Interviewer: The target is a PRC-barrel domain protein from Phyllobacteriaceae, and the binder is a nanobody, with each chain numbered sequentially from its first residue.
Target sequence: MLKLKHSAFLAAALASSTAFAQGAWTKLEDNVQVPAIGATVDQVEDLDVHNASGTKIGEVDDVLGTDASTPSALVVEFEQGGAYPKEEIVVPLDQFTWENNRLTLNVDAEGVSAMEIWND
Starting nanobody, the first reference: QVQLVESGGGLVQAGGSLRLSCAVSGRTFSPSAMGWFRQAPGKEREFVATIGWSFGLSLYADSVKGRFTISRDTAKNMVFLQMNSLKIEDTALYYCAVILVIPLGGTPRPEDVDYWGQGTQVTVSS

Predicted structure:
């Protein structure tokens, strides 16, 4: 892959690349806008997360951006006892839809288990 | 059947103002967002503004920020677009839009819209 070829020269720094992903996120302030829902960060935090069948599977704990004003991901805490991870997970915004006052996660538990763990 | 009826278009001089209205009828439902798109001759339909139905937060295209204001009346299923400081490049057919399912990653696109109005013409003259 093209990125792997460039990463091959950066591969001398192989051991450190995973820490880079965690340092890319900023917790957004409560008054920042989440335009897709038409809501502020404060309103999006604590929203319930549902699966495609409409079952509640967790809730939003935080909204993250790649800068201070641009929402890019949600931190989700899943209900325990199901198939989802016990850790808080960084889930990209494009994995969600908003419909009928409900936030739906469109990826299954296997897909979520491959996503970044949120360590505050 | 769902119908969207726009009104308030017309001819206005640059620097002037217009207020568009859109009413939804024919079905009882709760949209996730309503908004406005526009299409100038020879161009693709483009996003202008949306307002979230549950929380009321507005999103604007960069080209209209500070000049246009979207608002809603959820009890009447209406959305409004106040257009101030109009420019010649605002000339377009303006479409009311209803969005039932909002994908969260990005700005609303025409393909995200579930119902369109027939459009109301806004013409800005010099």
């Amino acid at each position: 892959m093209l990125k792997l070829k460039h990463s091959a020269f950066l591969a001398a720094a192989l051991a450190s690349s995973t820490a880079f992903a965690q340092g890319a996120w900023t917790k957004l302030e409560d008054n920042v806008q989440v335009p897709a829902i038409g809501a502020t960060v404060d309103q999006v935090e604590d929203l319930d997360v549902h699966n495609a069948s409409g079952t509640k599977i967790g809730e939003v704990d935080d909204v993250l951006g790649t800068d201070a004003s641009t929402p890019s991901a949600l931190v989700v805490e899943f209900e325990q006892g199901g198939a989802y991870p016990k850790e808080e997970i960084v889930v990209p915004l494009d994995q969600f839809t908003w419909e009928n006052n409900r936030l739906t996660l469109n990826v299954d538990a296997e897909g979520v288990s491959a996503m970044e763990i949120w360590n505050d | 059947q769902v119908q969207l009826v726009e009104s308030g278009g017309g001819l206005v001089q640059a620097g002037g103002s217009l207020r568009l209205s859109c009413a939804v009828s024919g079905r009882t439902f709760s949209p996730s967002a309503m908004g406005w798109f526009r299409q100038a001759p020879g161009k693709e339909r483009e996003f202008v503004a949306t307002i979230g139905w549950s929380f009321g937060l507005s999103l604007y295209a960069d080209s209209v920020k500070g000049r246009f204001t979207i608002s809603r009346d959820t009890a009447k299923n209406m959305v409004f677009l106040q257009m101030n400081s109009l420019k010649i490049e605002d000339t377009a057919l303006y479409y009311c839009a209803v969005i039932l399912v909002i994908p969260l990653g990005g700005t609303p696109r025409p393909e995200d819209v579930d119902y369109w109005g027939q459009g109301t013409q806004v013409t800005v003259s010099s």
Everything said here about structure or binding comes out of a model; none of it has been measured. The first candidate carries S54G+P103E+L104R, one mutation in CDR2 and two in CDR3. How does it fare?

Designer: It ranks worse, so the reference stays as it is. In the reference, binder Leu104 packs against a greasy target patch including Ile37, Leu93, Phe96 and Leu103, while Ser54 hydrogen-bonds to Asn101. The candidate has no reliably predicted placement. A charged Arg104 probably suits that patch poorly, but three mutations arrive together, so the blame can't be assigned.

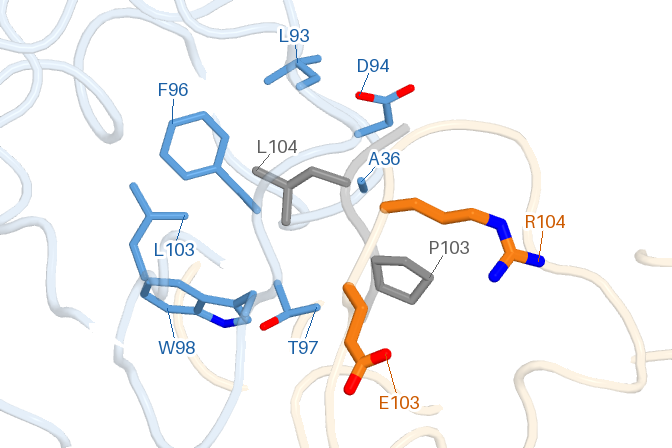
Old side chains are gray, new ones orange and target residues blue: L104R and P103E, laid onto the earlier pose near target Leu93, Phe96 and Trp98. In every panel, a dashed line is a polar contact in that particular model; the discussion ignores those that don't recur across predictions.

Interviewer: Next is F55Y+L104N+G106R: a hydroxyl added in CDR2, then a polar and a charged residue in CDR3.

Designer: This one ranks worse too, and the reference is unchanged. Phe55 packs on target Ile37, Ala39, Gln43 and Trp98, and Leu104 fills the greasy patch. The model finds no dependable pose for the candidate. Polar Asn104 is a likely misfit among hydrophobic neighbors, though the other two mutations may contribute.

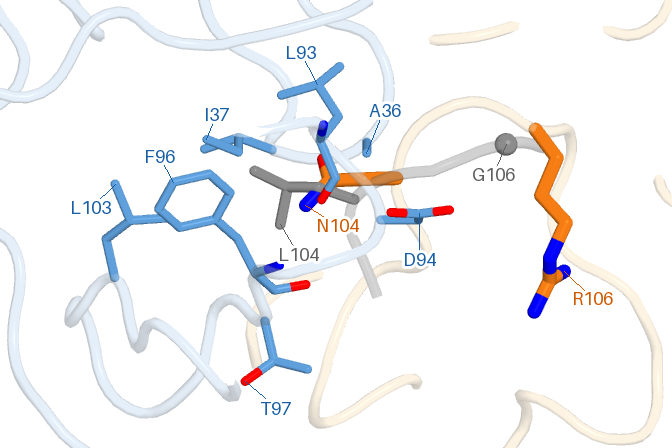
L104N and G106R, laid onto the earlier pose, with target Ala36, Ile37, Leu93 and Phe96.

Interviewer: Now a single mutation in CDR3, I102W. Does a larger aromatic help?

Designer: No, it ranks worse. Ile102 packs on target Ala36 and Trp98, and its backbone hydrogen-bonds with the backbone of Trp98. With Trp102 the model no longer commits to a binding pose. The simplest inference is size: the indole may be too bulky here. Ile102 stays.

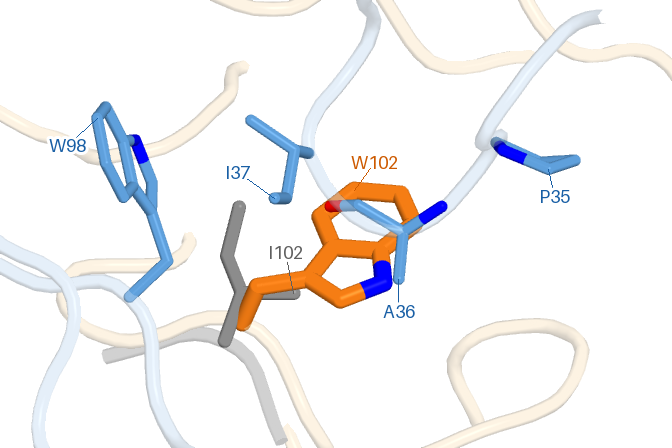
I102W, laid onto the earlier pose, beside target Pro35, Ala36, Ile37 and Trp98.

Interviewer: What about going smaller, with L57G in CDR2 and I102T in CDR3?

Designer: That candidate ranks far better and becomes the reference. Leu57 gives up its packing on target Gln33, Gly38 and Ala39, and Ile102 its packing on Ala36 and Trp98. Yet both positions keep their backbone hydrogen bonds, to Gly38 and Trp98 respectively. Perhaps the backbone pairing matters more here than side-chain bulk. The two mutations aren't separated, so neither earns the credit alone.

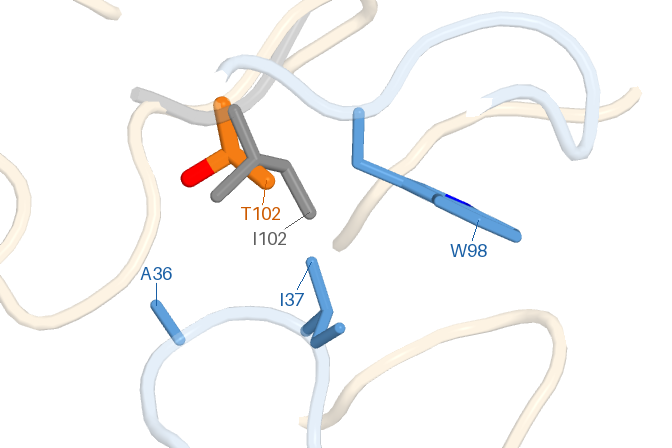
I102T beside target Ala36, Ile37 and Trp98.

Interviewer: From that new reference, the next candidate is F55A+L100W+V101L.

Designer: It ranks far worse, and the reference holds. Phe55 had been packing on target Ile37, Gly38, Ala39, Gln43 and Trp98, and Val101 on Thr97 and Glu99. No trustworthy interface is predicted afterwards. Alanine is too small to replace a phenyl ring's contacts, which plausibly hurts, but the two CDR3 mutations could also be responsible.

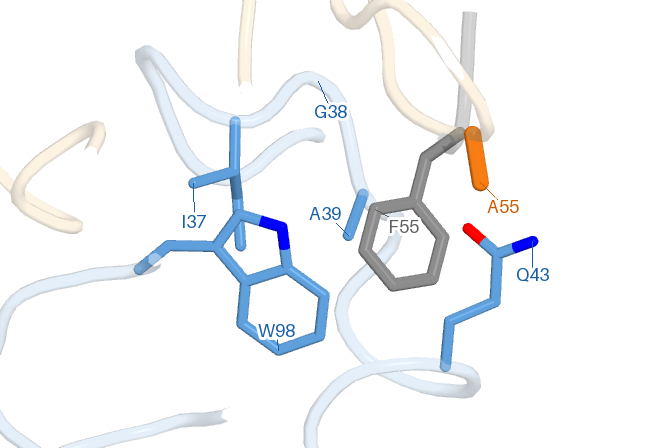
F55A, laid onto the earlier pose, with target Ile37, Ala39, Gln43 and Trp98.

Interviewer: S54Y comes alone, in CDR2. A small polar residue becomes a large aromatic one.

Designer: It ranks about level with the reference, so Ser54 is kept. The serine's hydrogen bond to target Asn101 gives way to tyrosine packing on Trp98 and Asn101. Elsewhere, Gly105 loses a backbone hydrogen bond with Pro35. One kind of contact may simply be traded for another.

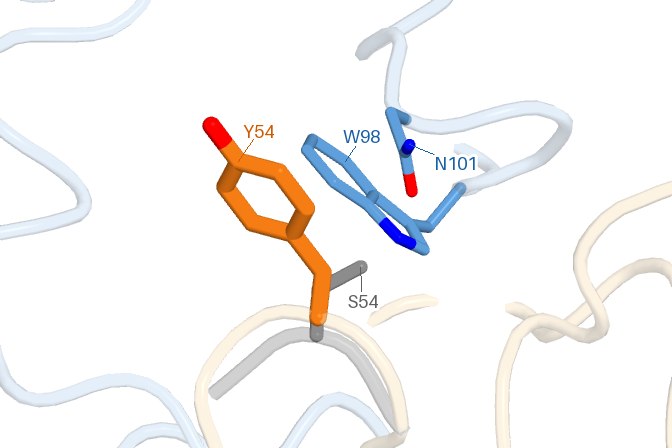
S54Y beside target Trp98 and Asn101.

Interviewer: Then P103S, again in CDR3.

Designer: It ranks better, and Ser103 is carried forward. Both residues touch the target only lightly, but serine also reaches Leu93 and Asp94. Thr102 now packs on Ala36 and Ile37, while a few contacts disappear, including the Gly105 hydrogen bond with Pro35. Serine's small polar side chain may suit this spot beside Asp94, though the mixed contact changes don't settle the matter.

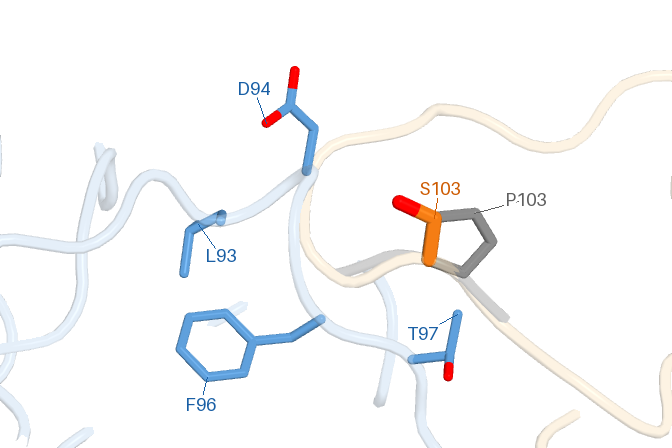
P103S with target Leu93, Asp94, Phe96 and Thr97.

Interviewer: Now three together: G56P+L59G in CDR2 and T102D in CDR3.

Designer: This candidate ranks far worse, leaving the reference alone. Leu59 was packing on target Pro35, and Thr102 on Ala36 and Ile37. The model can't place the new version with confidence. A negative charge at 102 looks unfavorable beside those hydrophobic residues, but losing the leucine or stiffening the loop with proline might matter as much.

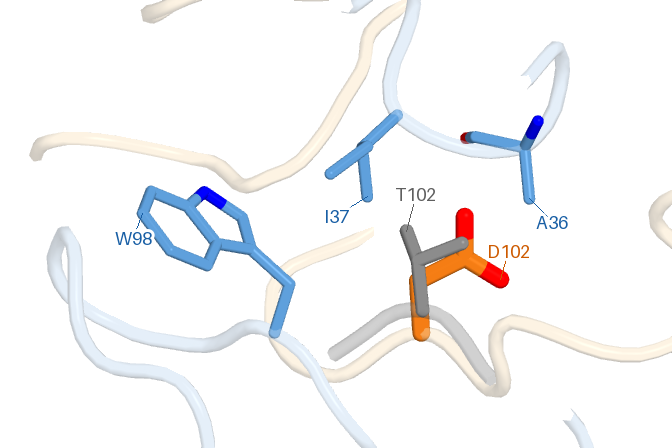
T102D, laid onto the earlier pose, beside target Ala36, Ile37 and Trp98.

Interviewer: L104D puts a charge at position 104, this time with no other mutation.

Designer: It ranks far worse, and Leu104 stays. That leucine packs on target Ile37, Leu93, Phe96, Thr97 and Leu103, and its backbone pairs with Phe96. With aspartate, the predicted binding pose is lost. A charged group probably pays a high price for being buried among greasy side chains, and here no second mutation clouds the picture.

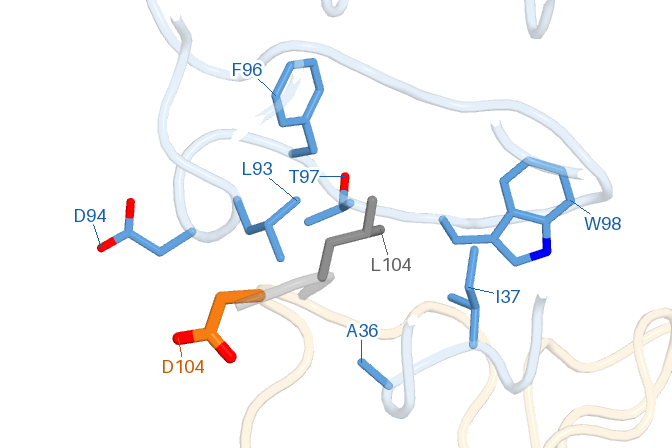
L104D, laid onto the earlier pose, with target Ile37, Leu93, Phe96 and Trp98.

Interviewer: S54Y returns, now joined by S58A and P108V.

Designer: The trio ranks better and becomes the reference. Tyr54 again packs on target Trp98 and Asn101 in place of the serine's hydrogen bond. Ala58 and Val108 make no steady contact with the target, and Thr102 loses its packing on Ala36 and Ile37. The contacts don't explain the gain, especially as S54Y alone made little difference in an earlier background.

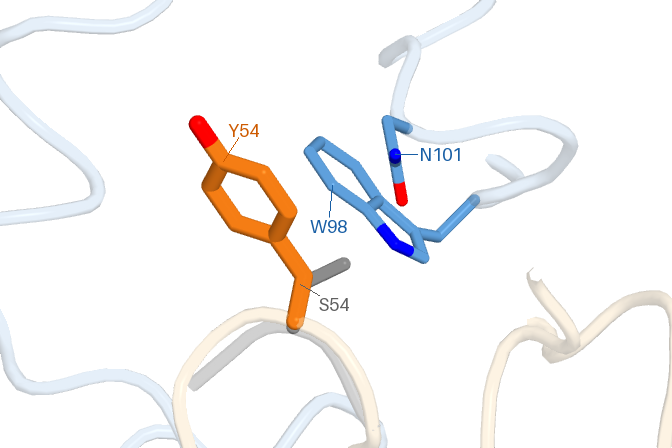
S54Y beside target Trp98 and Asn101.

Interviewer: At 104 again, L104F keeps the residue hydrophobic but makes it larger and aromatic.

Designer: It ranks far worse, so the leucine is retained. Phe104 actually gains packing on target Val34 and Trp98 and keeps its backbone hydrogen bond with Phe96. But Ser32 stops packing on Trp98, and Gly105 loses its backbone hydrogen bond with Leu93. The ring's extra size may disturb its neighbors. More contact at one residue doesn't guarantee a better prediction.

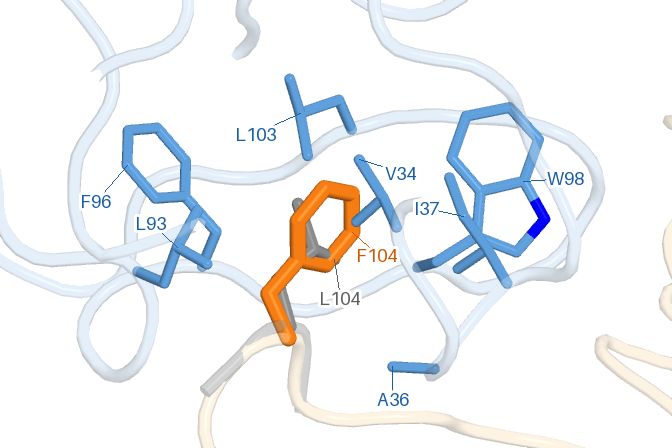
L104F among target Val34, Ile37, Leu93, Phe96 and Trp98.

Interviewer: S103P reverses an earlier mutation in the present background.

Designer: It ranks worse, so Ser103 remains. Proline loses the light touches on target Leu93 and Asp94, and the neighboring Gly105 loses its backbone hydrogen bond with Leu93. Thr102 regains packing on Ala36, evidently without making up the difference. Proline's rigidity may be what disturbs this stretch. The result agrees with the earlier P103S comparison.

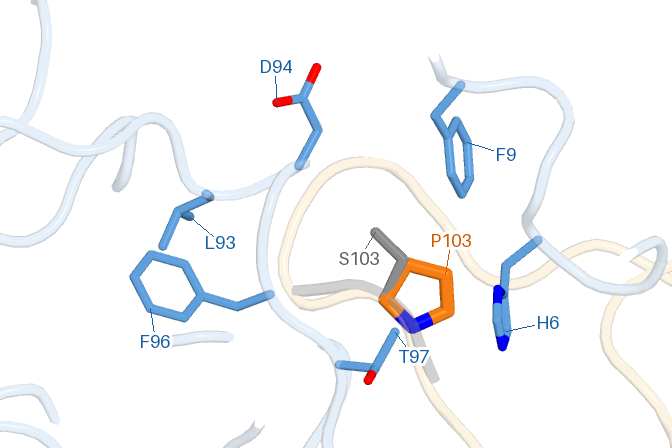
S103P with target Leu93, Asp94, Phe96 and Thr97.

Interviewer: Next door, G105T adds a side chain where there was none.

Designer: That ranks far worse, and Gly105 stays. Thr105 packs on target Leu93 and Asp94, but the backbone hydrogen bond with Leu93 goes. So does the one between Leu104 and Phe96, along with Ser32's packing on Trp98. Probably the added bulk forces the backbone out of its preferred arrangement.

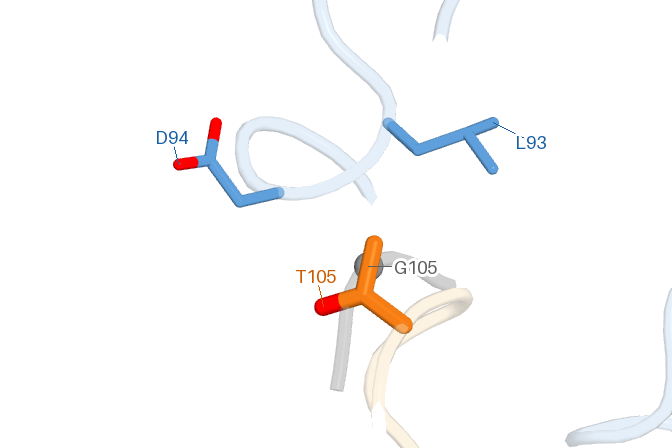
G105T beside target Leu93 and Asp94.

Interviewer: S32L+G56R+T102L touches all three binding loops.

Designer: It ranks worse, despite new contacts. Leu32 packs on target Ile37 as well as Trp98, Leu102 adds packing on Ala36, and the Ser103 side chain hydrogen-bonds to the backbone of Phe96. Nothing in the contacts accounts for the drop, and the three mutations can't be told apart. The reference is unchanged.

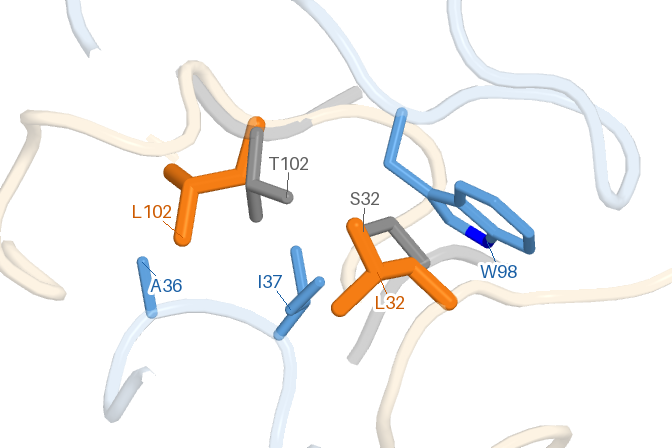
S32L and T102L with target Ala36, Ile37 and Trp98.

Interviewer: F55Y is back, paired with G105S.

Designer: The pair ranks worse, and neither mutation is kept. Tyr55 loses packing on target Ile37 and Leu47, while Ser105 gains side-chain contacts with Leu93 and Asp94 but loses the glycine's backbone hydrogen bond. Tyrosine's polar hydroxyl may suit the greasy surroundings less well, yet the change at 105 could equally be at fault.

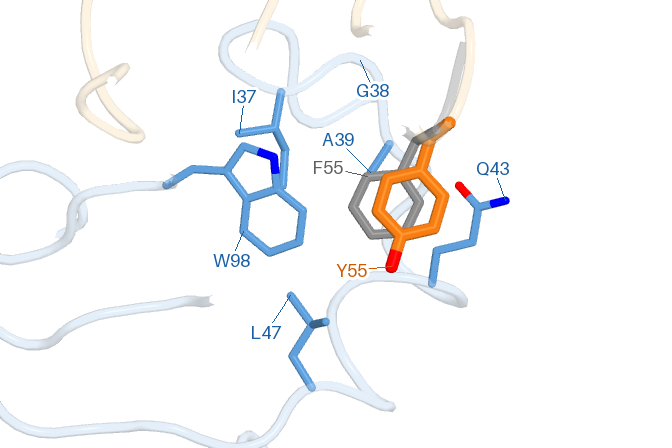
F55Y with target Ile37, Ala39, Gln43, Leu47 and Trp98.

Interviewer: Y54F removes just a hydroxyl.

Designer: No real change in rank, so Tyr54 stays. Either ring packs on target Trp98 and Asn101. The hydroxyl seems to add little in the model.

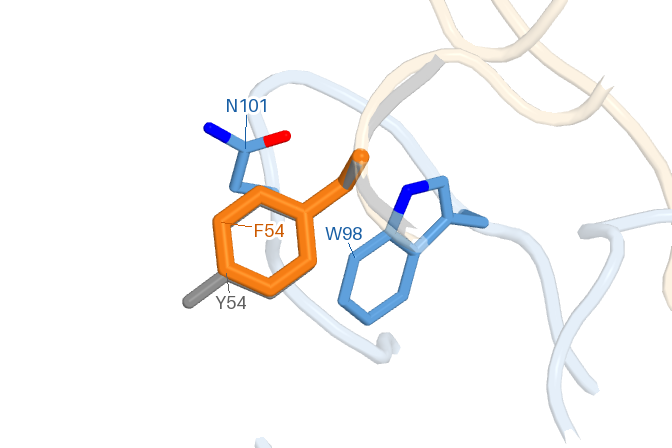
Y54F beside target Trp98 and Asn101.

Interviewer: And L59F+L104M, two hydrophobic-for-hydrophobic swaps?

Designer: They rank worse together. Phe59 still packs on target Pro35, and Met104 keeps every listed contact of the leucine, including the backbone hydrogen bond. The losses appear elsewhere: Ser32's packing on Trp98 and Gly105's hydrogen bond with Leu93. The contacts don't show which swap is responsible.

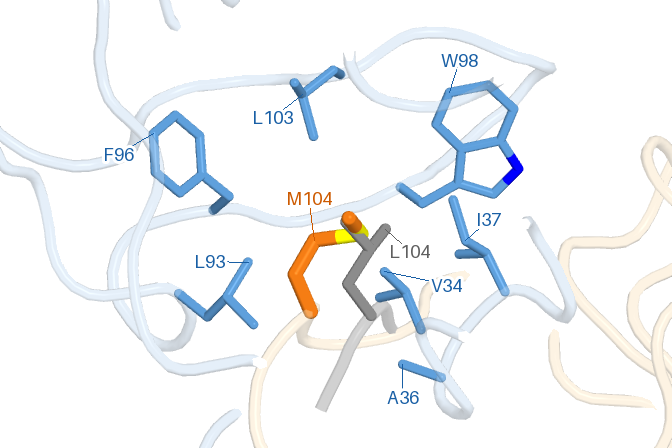
L104M among target Ile37, Leu93, Phe96 and Leu103.

Interviewer: Which design stands at the end?

Designer: The reference carrying S54Y+L57G+S58A+I102T+P103S+P108V. It ranks far better than the starting nanobody, and its interface is predicted with confidence.
Final nanobody: QVQLVESGGGLVQAGGSLRLSCAVSGRTFSPSAMGWFRQAPGKEREFVATIGWYFGGALYADSVKGRFTISRDTAKNMVFLQMNSLKIEDTALYYCAVILVTSLGGTVRPEDVDYWGQGTQVTVSS

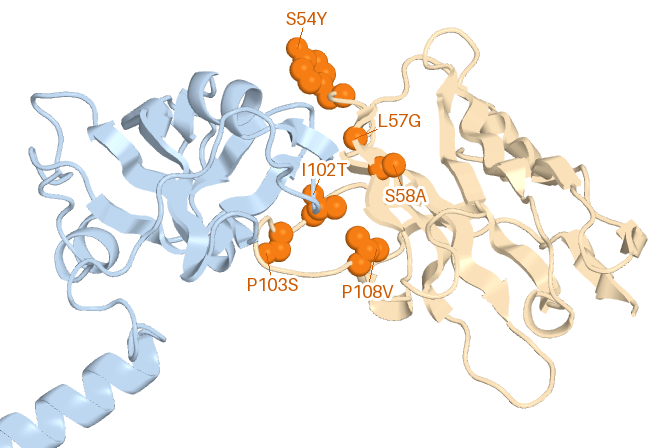
The whole final complex, with the target pale blue, the binder pale orange and the side chains that differ from the start shown as orange spheres.

Interviewer: So what does this target want from a binder?

Designer: The predictions favor a hydrophobic anchor at 104, specifically leucine, against target Ile37, Leu93, Phe96 and Leu103. Aspartate and phenylalanine each fail there alone; arginine, asparagine and methionine also rank worse, but in company. Phenylalanine is the best choice seen at 55, packing around Ile37, Ala39 and Trp98, though alanine and tyrosine were tried only alongside other mutations.

Position 102 favors a modest residue, threonine, with its backbone paired to Trp98. Tryptophan alone ranks worse, and aspartate and leucine do so within combinations. Glycine at 57 keeps the backbone pairing with Gly38, but its benefit is not separated from that of threonine at 102. Serine beats proline at 103 in both directions tested. Glycine is favored at 105, where threonine alone is costly and serine is doubtful.

At 54, serine, tyrosine and phenylalanine look nearly interchangeable when swapped singly. Leucine at 59 packs on Pro35, but its replacements were never isolated. Above all, avoid charge at 104, bulk at 102 or 105, and the assumption that more contacts mean stronger predicted binding.